The binder, a 114-residue nanobody, covered a largely helical surface of a DUF2934 domain-containing protein from Bradyrhizobium, along with its glycine-rich C-terminal tail. All structures and outcomes here were computed, not measured.

Target sequence: MQSAFIDHLSGLRRLEHQLRLARRAAALITDQATAKRLEEFAGEISLRVCRLKLESLEHETRRRAYELWERAARPHGRDAEFWLRAEREVVDQAKLGSCGG

Starting binder: QVQLVESGGGLVQAGGSLRLSCAASGSLSRFNDVGWYRQAPGKQRELVAAIFTGGRLYYADSVKGRFTLSRDNAKNTVYLQMNSLKPEDTAVYYCNVFVGSEYWGQGTQVTVSS

This is the structural model for those sequences.
């Protein structure tokens, strides 16, 4: 898992850089068709960035879900409920709520 | 101010179908996630279906294959299609969403007669 986690972070930094470049280029290009294609490309990159950020939070979400579950006296059969609660906390703190939409 | 309006509950024969709706009113951003819970008399509330923030779907084993979640983002509405209903599905169903804060619907009664 450490290798896959490092790969996610490396890919995320690369995509964030590409996103900044695409947006800057779109703002400077005078040809409307080209600017529109760059904006569409930037939108696609933005969605990939969001997805990677959500994936990078999986470990934190799992840890938090486990903490909530333990505090509730380890109830049987409620794993998804604790995941939902944990995900809400972690995603809200990271300001990534719009990624799911 | 956000209000959730649940609808679609009612009385149905075993084997029948119902579609529950959960619609947001007011100044509401798109839902980050949604959970459908149910609570039968004398039982603990349980999560039966959910859409997590990344779009991943969850169904409890007791409803898997019979219930289907869907959403209409343009209407800020989530649907729970319930097929092949059983008397054991009788409960008050609640939608629960998170949009910066947690919100609950008032609940809608589903009664499945044998």
């Amino acid at each position: 898992m450490q290798s896959a986690f490092i790969d996610h972070l490396s890919g995320l930094r690369r995509l964030e850089h590409q996103l900044r470049l695409a947006r800057r280029a779109a703002a400077l290009i005078t040809d409307q068709a080209t600017a529109k294609r760059l904006e569409e490309f930037a939108g696609e990159i933005s969605l990939r960035v969001c997805r990677l950020k959500l994936e990078s939070l999986e470990h934190e979400t799992r840890r938090r879900a486990y903490e909530l579950w333990e505090r509730a006296a380890r109830p049987h059969g409620r794993d998804a409920e604790f995941w939902l609660r944990a995900e809400r906390e972690v995603v809200d703190q990271a300001k990534l709520g719009s990624c799911g939409g | 101010q956000v209000q959730l309006v649940e609808s679609g509950g009612g009385l149905v024969q075993a084997g029948g179908s119902l579609r529950l709706s959960c619609a947001a009113s007011g100044s509401l951003s798109r839902f980050n996630d949604v959970g459908w819970y149910r609570q039968a008399p004398g039982k603990q509330r349980e999560l039966v279906a959910a859409i997590f923030t990344g779009g991943r779907l969850y169904y409890a084993d007791s409803v898997k294959g019979r219930f289907t979640l869907s959403r209409d983002n343009a209407k800020n509405t989530v649907y729970l299609q319930m097929n092949s209903l059983k008397p054991e599905d009788t409960a008050v169903y609640y939608c629960n969403v998170f949009v910066g804060s947690e919100y609950w619907g008032q609940g809608t009664q589903v009664t499945v007669s044998s």

Numbering is sequential along each chain, not by an antibody scheme, and residues are the binder's unless marked as the target's. At the start, CDR2 lay against target Trp83, Leu84 and Glu87, CDR1 reached the tail, and side chains from CDR1 and CDR3 surrounded target Arg88. This design was the first running best.

In trial 1, Phe52Trp + Val97Tyr + Phe98Tyr + Glu102Asn was expected to bind far less tightly than the running best. Phe52 had rested on target Trp83 and Leu84, while Phe98 and Glu102 engaged target Arg88. Neutral asparagine could not keep the glutamate's salt bridge, but without a reliable pose no single replacement could be blamed.

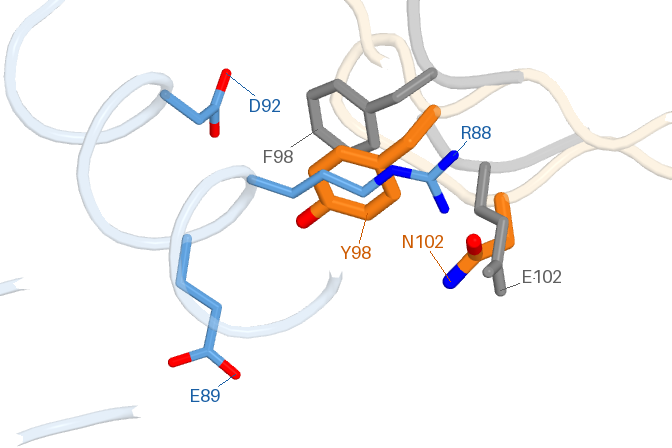
Phe98Tyr + Glu102Asn laid onto the earlier pose, with old side chains gray, new ones orange, and target Arg88, Glu89 and Asp92 blue. Dashes in these pictures mark polar contacts in a single prediction; some don't hold up in repeat predictions, and the text doesn't count them.

Trial 2, Asn32Leu + Gly54Leu, gave a better predicted binder and became the running best. The pose shifted, and Leu32 extended its position's contact from target Gly97 to target Cys99 and Gly100. Leu54 lay against target Leu54 and Glu55, where glycine had hardly reached. Added nonpolar contact probably helped, though neither replacement was tested alone.

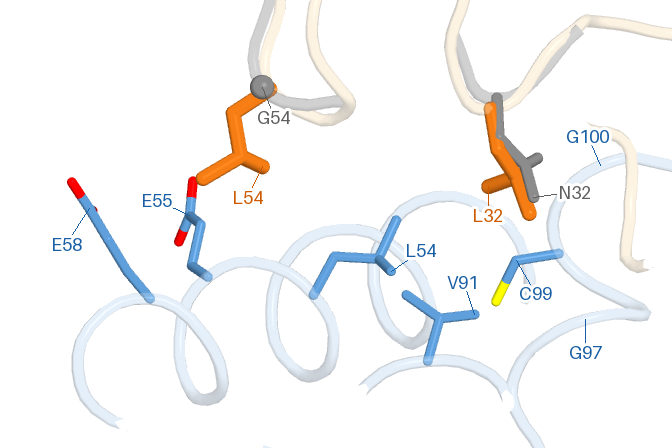
Asn32Leu + Gly54Leu near target Leu54, Glu55, Gly97 and Cys99, with the old binder laid onto the new pose.

Trial 3, Phe52Trp + Asn96Trp, led to a large loss of predicted affinity. Phe52 had contacted target Ala80, Trp83, Leu84 and Glu87, and Asn96 had hydrogen-bonded to target Arg88. The bulky indoles may have crowded these sites, but the variant could not be placed with confidence.

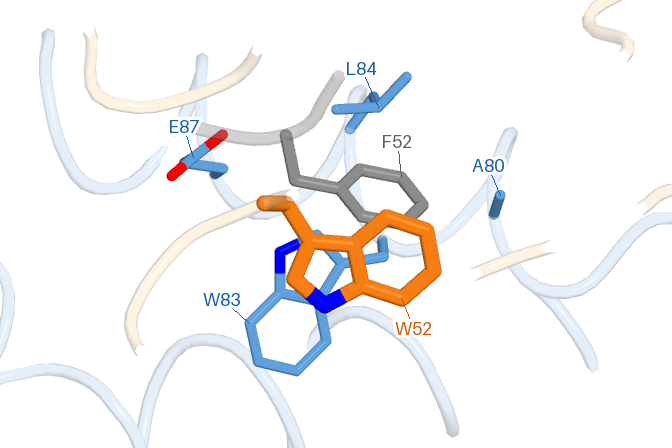
Phe52Trp beside target Ala80, Trp83, Leu84 and Glu87.

In trial 4, Phe52Pro underperformed the running best in modelled binding. Of the ring's partners, proline kept only target Leu84. New backbone hydrogen bonds from Leu54 to target Trp83 and Glu87 apparently did not make up for the lost coverage.

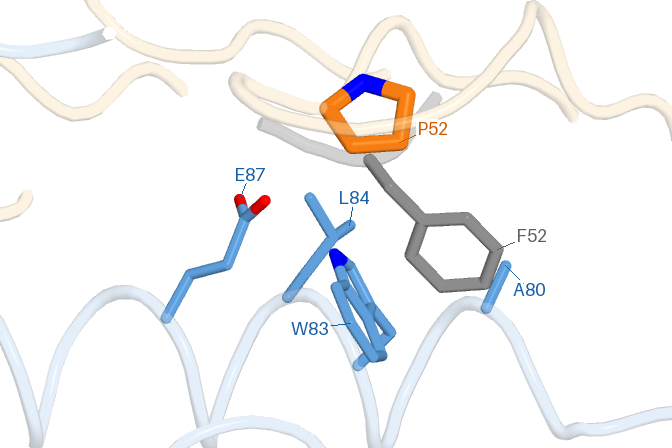
Phe52Pro with target Ala80, Trp83, Leu84 and Glu87.

For Asp33Ser, in trial 5, the computed effect on complex formation was a gain, and it was carried forward. Aspartate had formed a salt bridge with target Arg88 but also sat near the negative charge of target Glu87. Serine held the arginine by a hydrogen bond instead, suggesting that relief from repulsion outweighed the lost salt bridge.

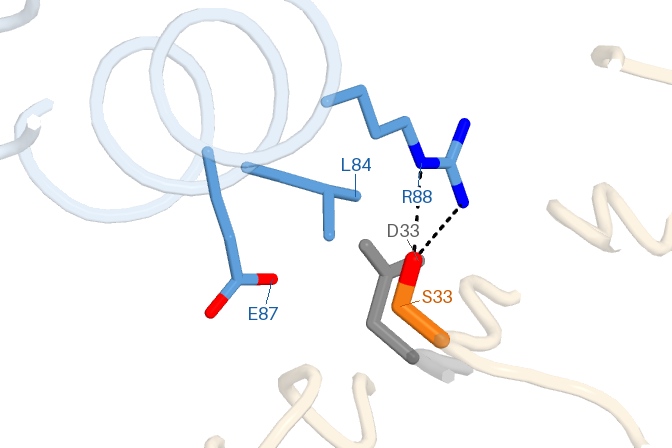
Asp33Ser beside target Leu84, Glu87 and Arg88.

In trial 6, Phe52Leu was expected to bind far less tightly than the running best. The smaller side chain kept target Leu84 but lost target Ala80 and Trp83. The pose shifted, Leu32 gave up part of the tail, and Thr53 lost its backbone hydrogen bond to target Glu87.

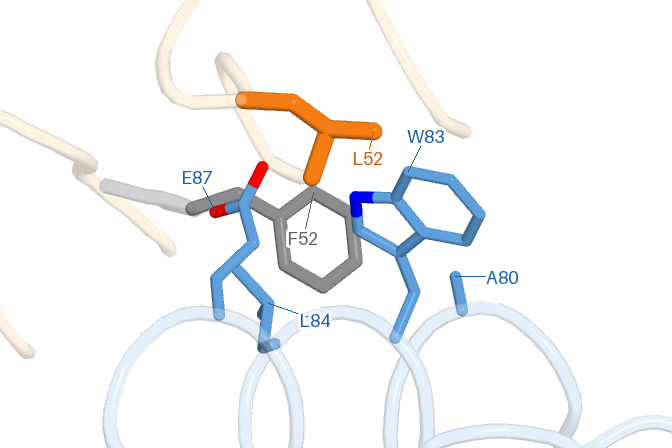
Phe52Leu near target Ala80, Trp83, Leu84 and Glu87.

Trial 7, Ser29Thr, gave about as good a predicted binder as the running best and was not kept. Serine had no consistent partner, and threonine, larger by a methyl group, only grazed target Gly100.

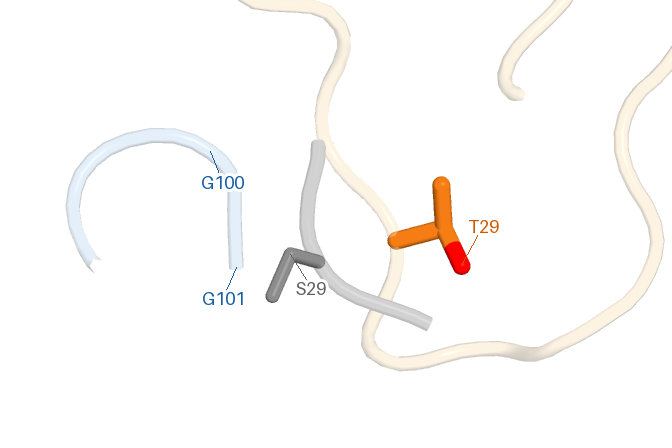
Ser29Thr beside target Gly100 and Gly101.

Trial 8, Phe52Leu + Tyr58Arg, led to a loss of predicted affinity. Leu52 held target Trp83 and Leu84 but not target Ala80. Arg58 kept tyrosine's contact with that alanine and also reached target Trp83. Arginine can lie favorably against an indole ring, which may explain why the loss was milder than with Phe52Leu alone.

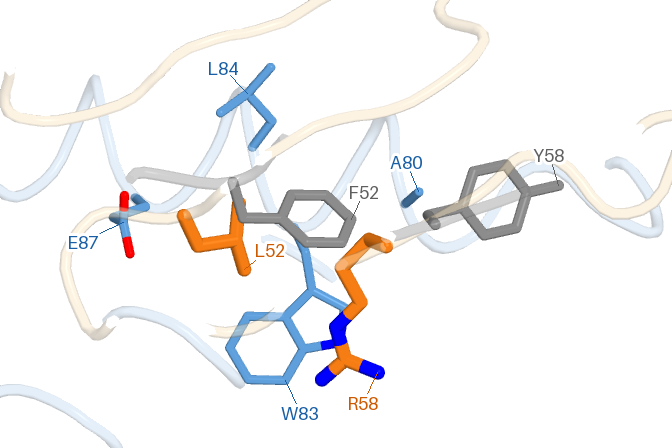
Phe52Leu + Tyr58Arg with target Ala80, Trp83, Leu84 and Glu87.

In trial 9, Leu32Asn + Phe52Leu fell far short of the running best in modelled binding. Asn32 merely brushed target Gly97 where leucine had lain along the tail, and Leu52 retained only target Leu84. Contact thus thinned at both sites, although Phe31 picked up target Cys99.

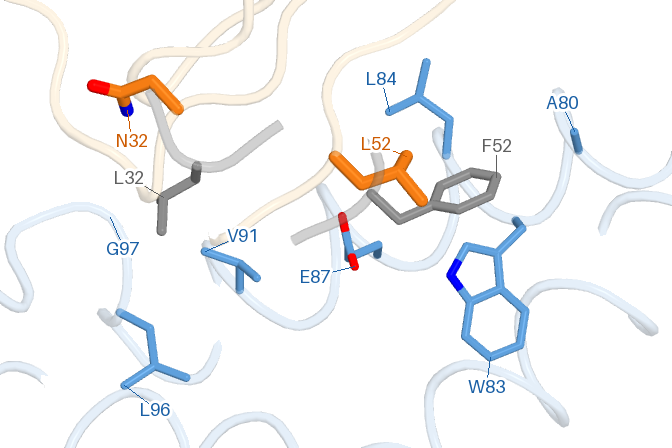
Leu32Asn + Phe52Leu near target Trp83, Leu84, Leu96 and Gly97.

For Phe52Leu + Ser101Gly, in trial 10, the computed effect on complex formation was a large loss. Position 52 lost target Ala80, and Arg30 and Leu32 no longer rested on target Gly100. Neither residue at position 101 had a steady partner, so Phe52Leu was the likelier cause.

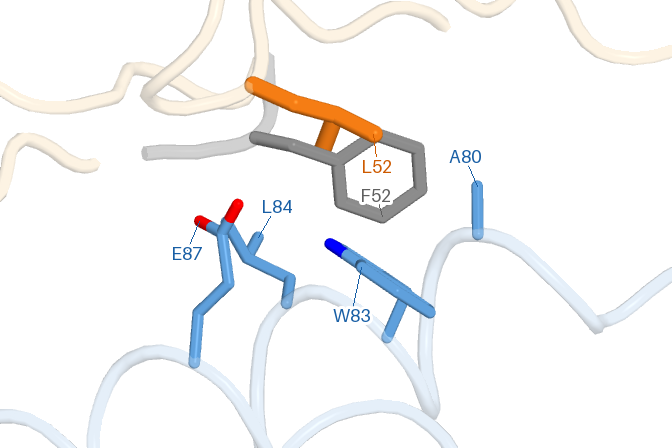
Phe52Leu beside target Ala80, Trp83, Leu84 and Glu87.

In trial 11, Phe52Val was expected to bind far less tightly than the running best. The short, branched valine reached only target Trp83. Both Leu32 and Leu54 lost contacts, and Arg71 came near target Arg51, a probably unfavorable meeting of positive charges.

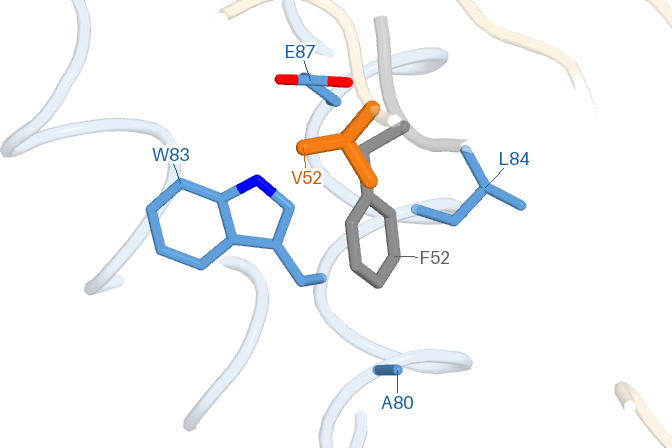
Phe52Val with target Ala80, Trp83, Leu84 and Glu87.

Trial 12, Ser29Thr + Phe52Leu, gave a worse predicted binder than the running best. Leu52 kept only target Leu84, and Thr29 skimmed target Gly100. Arg30 found new partners in target Glu40 and Gly43, which may have softened the loss relative to Phe52Leu alone.

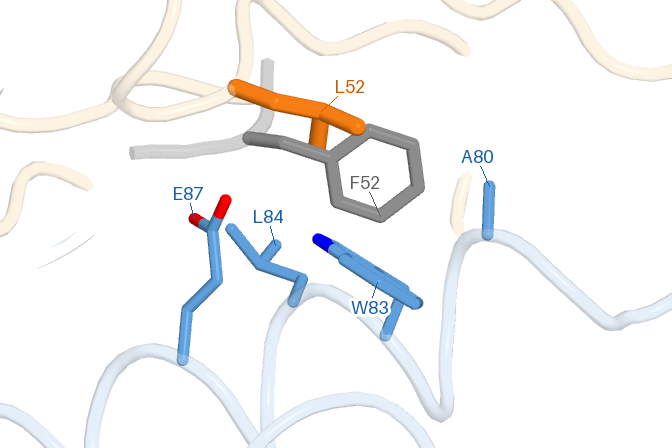
Phe52Leu near target Ala80, Trp83, Leu84 and Glu87.

Trial 13, Ser33Phe + Gly35Ser + Phe52Leu + Phe98His, led to a large loss of predicted affinity. Phe33 traded serine's hydrogen bond to target Arg88 for packing against target Glu87, Arg88 and Val91, while Leu52 lost target Ala80 and Trp83. New hydrogen bonds from Ser35 to target Arg88 and from His98 to target Asp92 evidently did not compensate.

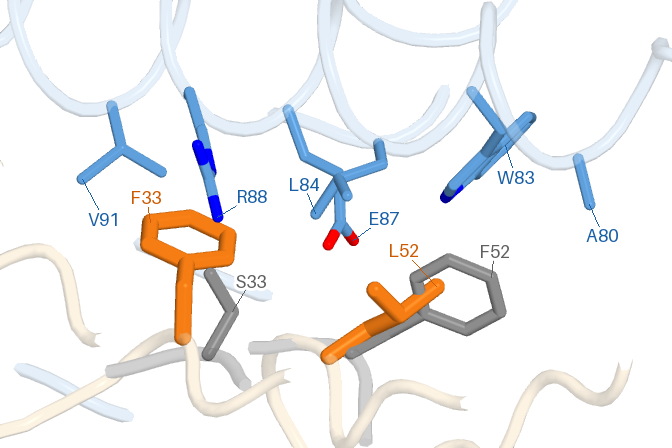
Ser33Phe + Phe52Leu beside target Trp83, Leu84, Glu87, Arg88 and Val91.

In trial 14, Arg30Ser roughly paralleled the running best in modelled binding and was not kept. The backbone-to-backbone hydrogen bond with target Gly100 survived, and serine replaced arginine's packing there with another hydrogen bond. This contact seemed to depend mostly on the main chain.

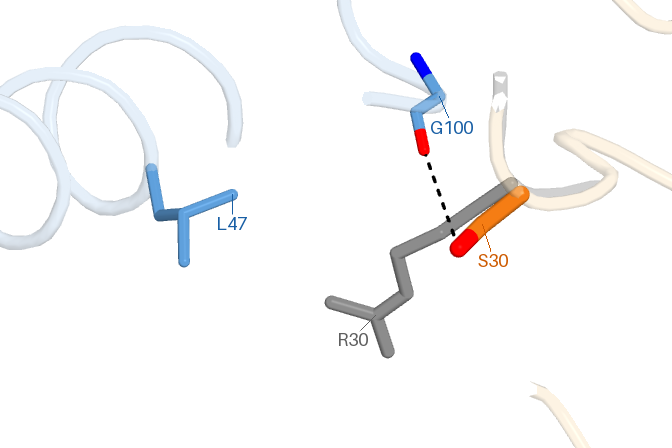
Arg30Ser with target Leu47 and Gly100.

For Val34Ile + Thr53Ala, in trial 15, the computed effect on complex formation was negligible, and the running best stood. Position 34 stayed at the fringe of target Arg88. Alanine lost threonine's packing and side-chain hydrogen bond, but its backbone still bonded to target Glu87 and added target Arg51, perhaps balancing the loss.

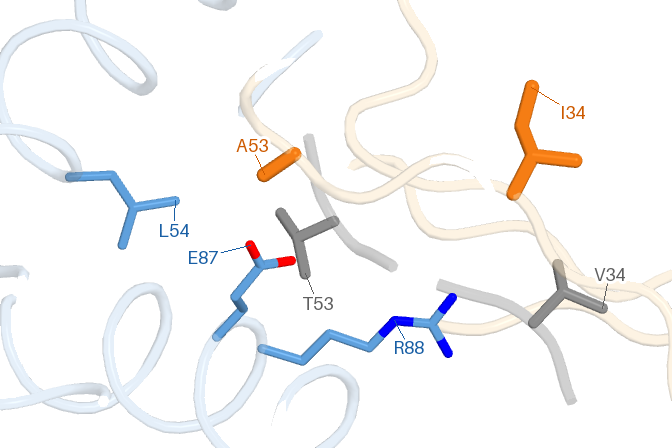
Val34Ile + Thr53Ala near target Leu54, Glu87 and Arg88.

In trial 16, Leu32Ser + Leu54Lys + Phe98Asp + Glu102Asn was expected to bind far less tightly than the running best. Polar or charged residues replaced hydrophobic ones that had covered the tail and target Leu54, Arg88 and Val91, and the acid paired with target Arg88 was removed. No dependable pose emerged to show which mattered most.

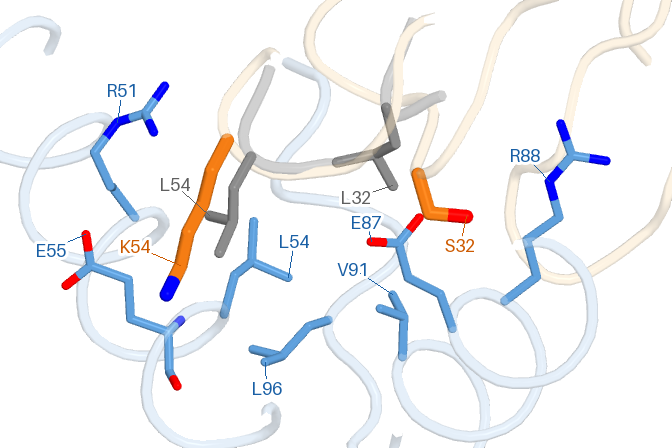
Leu32Ser + Leu54Lys laid onto the earlier pose, near target Arg51, Leu54, Glu55 and Val91.

Trial 17, Ser29Thr + Arg30Tyr + Leu54Arg + Tyr58Phe, gave a far worse predicted binder than the running best. Arg30 had contacted target Gly100, Leu54 target Leu54 and Glu55, and Tyr58 target Ala80. As in trial 16, a charge at position 54 was a plausible cause, but it was not isolated and the pose was too uncertain to interpret.

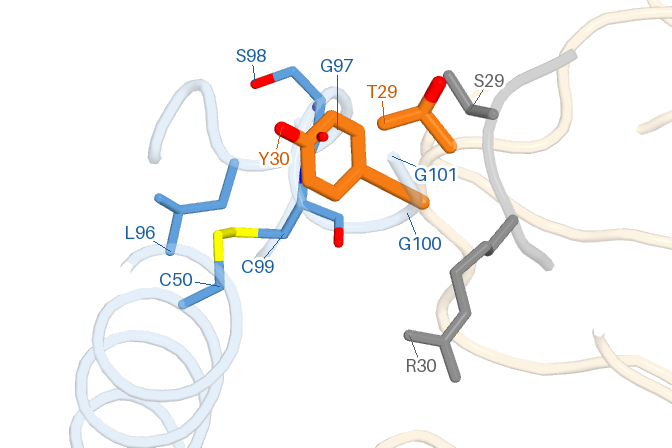
Ser29Thr + Arg30Tyr laid onto the earlier pose, near target Cys50 and target Leu96 through Gly101.

Trial 18, Leu32Asn + Phe52Leu + Thr53Ala + Tyr58Arg, led to a gain in predicted affinity and became the running best. In a shifted pose, Leu52 lay against target Trp83, Leu84 and Glu87, Arg58 covered target Ala80 and Trp83, and Ala53 kept the backbone hydrogen bond to target Glu87. Asn32 had no steady partner, but Ser29 gained target Ser98, Arg30 target Leu47, and Phe31 target Cys50. Each replacement had previously appeared only in neutral or losing variants, so the gain probably came from the combination, which may have let CDR1 and CDR2 settle differently.

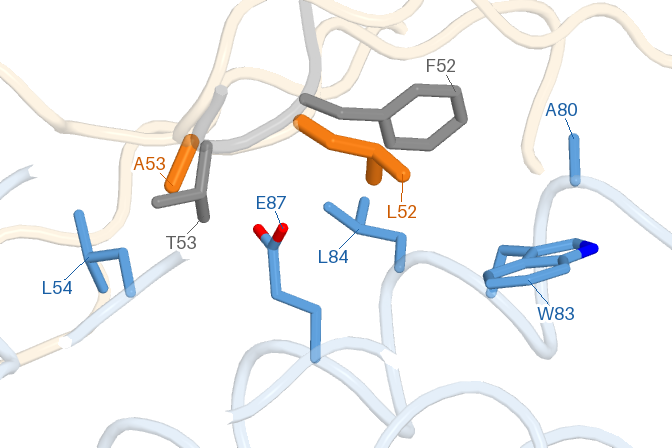
Phe52Leu + Thr53Ala beside target Leu54, Ala80, Trp83, Leu84 and Glu87.

That variant was the best overall, with a confidently modelled interface and far better predicted binding than the start. It carried Asp33Ser + Phe52Leu + Thr53Ala + Gly54Leu + Tyr58Arg, position 32 having returned to asparagine.

Final binder: QVQLVESGGGLVQAGGSLRLSCAASGSLSRFNSVGWYRQAPGKQRELVAAILALGRLRYADSVKGRFTLSRDNAKNTVYLQMNSLKPEDTAVYYCNVFVGSEYWGQGTQVTVSS

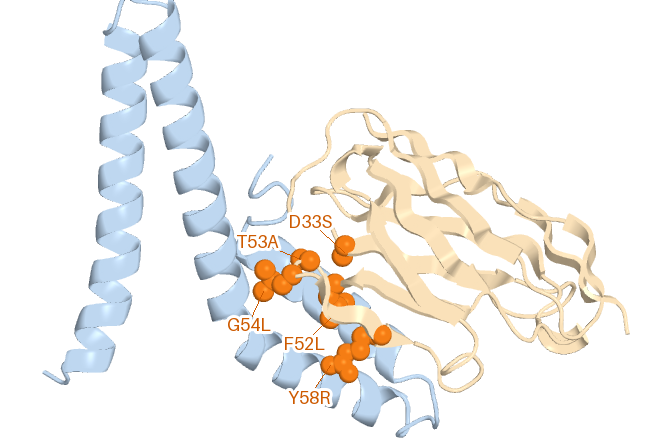
The whole final complex, with the target pale blue, the binder pale orange, and side chains that differ from the start as orange spheres.

Overall, the predictions favored surrounding target Arg88 with hydrogen bonds from Ser33 and Asn96, an aromatic ring at 98 and an acid at 102. Position 33 did best small, polar and uncharged, probably because target Glu87 was close. They also favored hydrophobic side chains at 31 and 54 against the helix bearing target Leu54, with backbone hydrogen bonds from position 30 to the tail and from position 53 to target Glu87. The patch around target Trp83 and Leu84 was served by Phe52, or better by Leu52 in company with Asn32, Ala53 and Arg58.

The predictions disfavored an acid at 33 and every smaller residue tried at 52 outside that combination. Variants with tryptophan at 52, a positive charge at 54 or no acid at 102 also fared poorly, though these changes were only tested alongside others.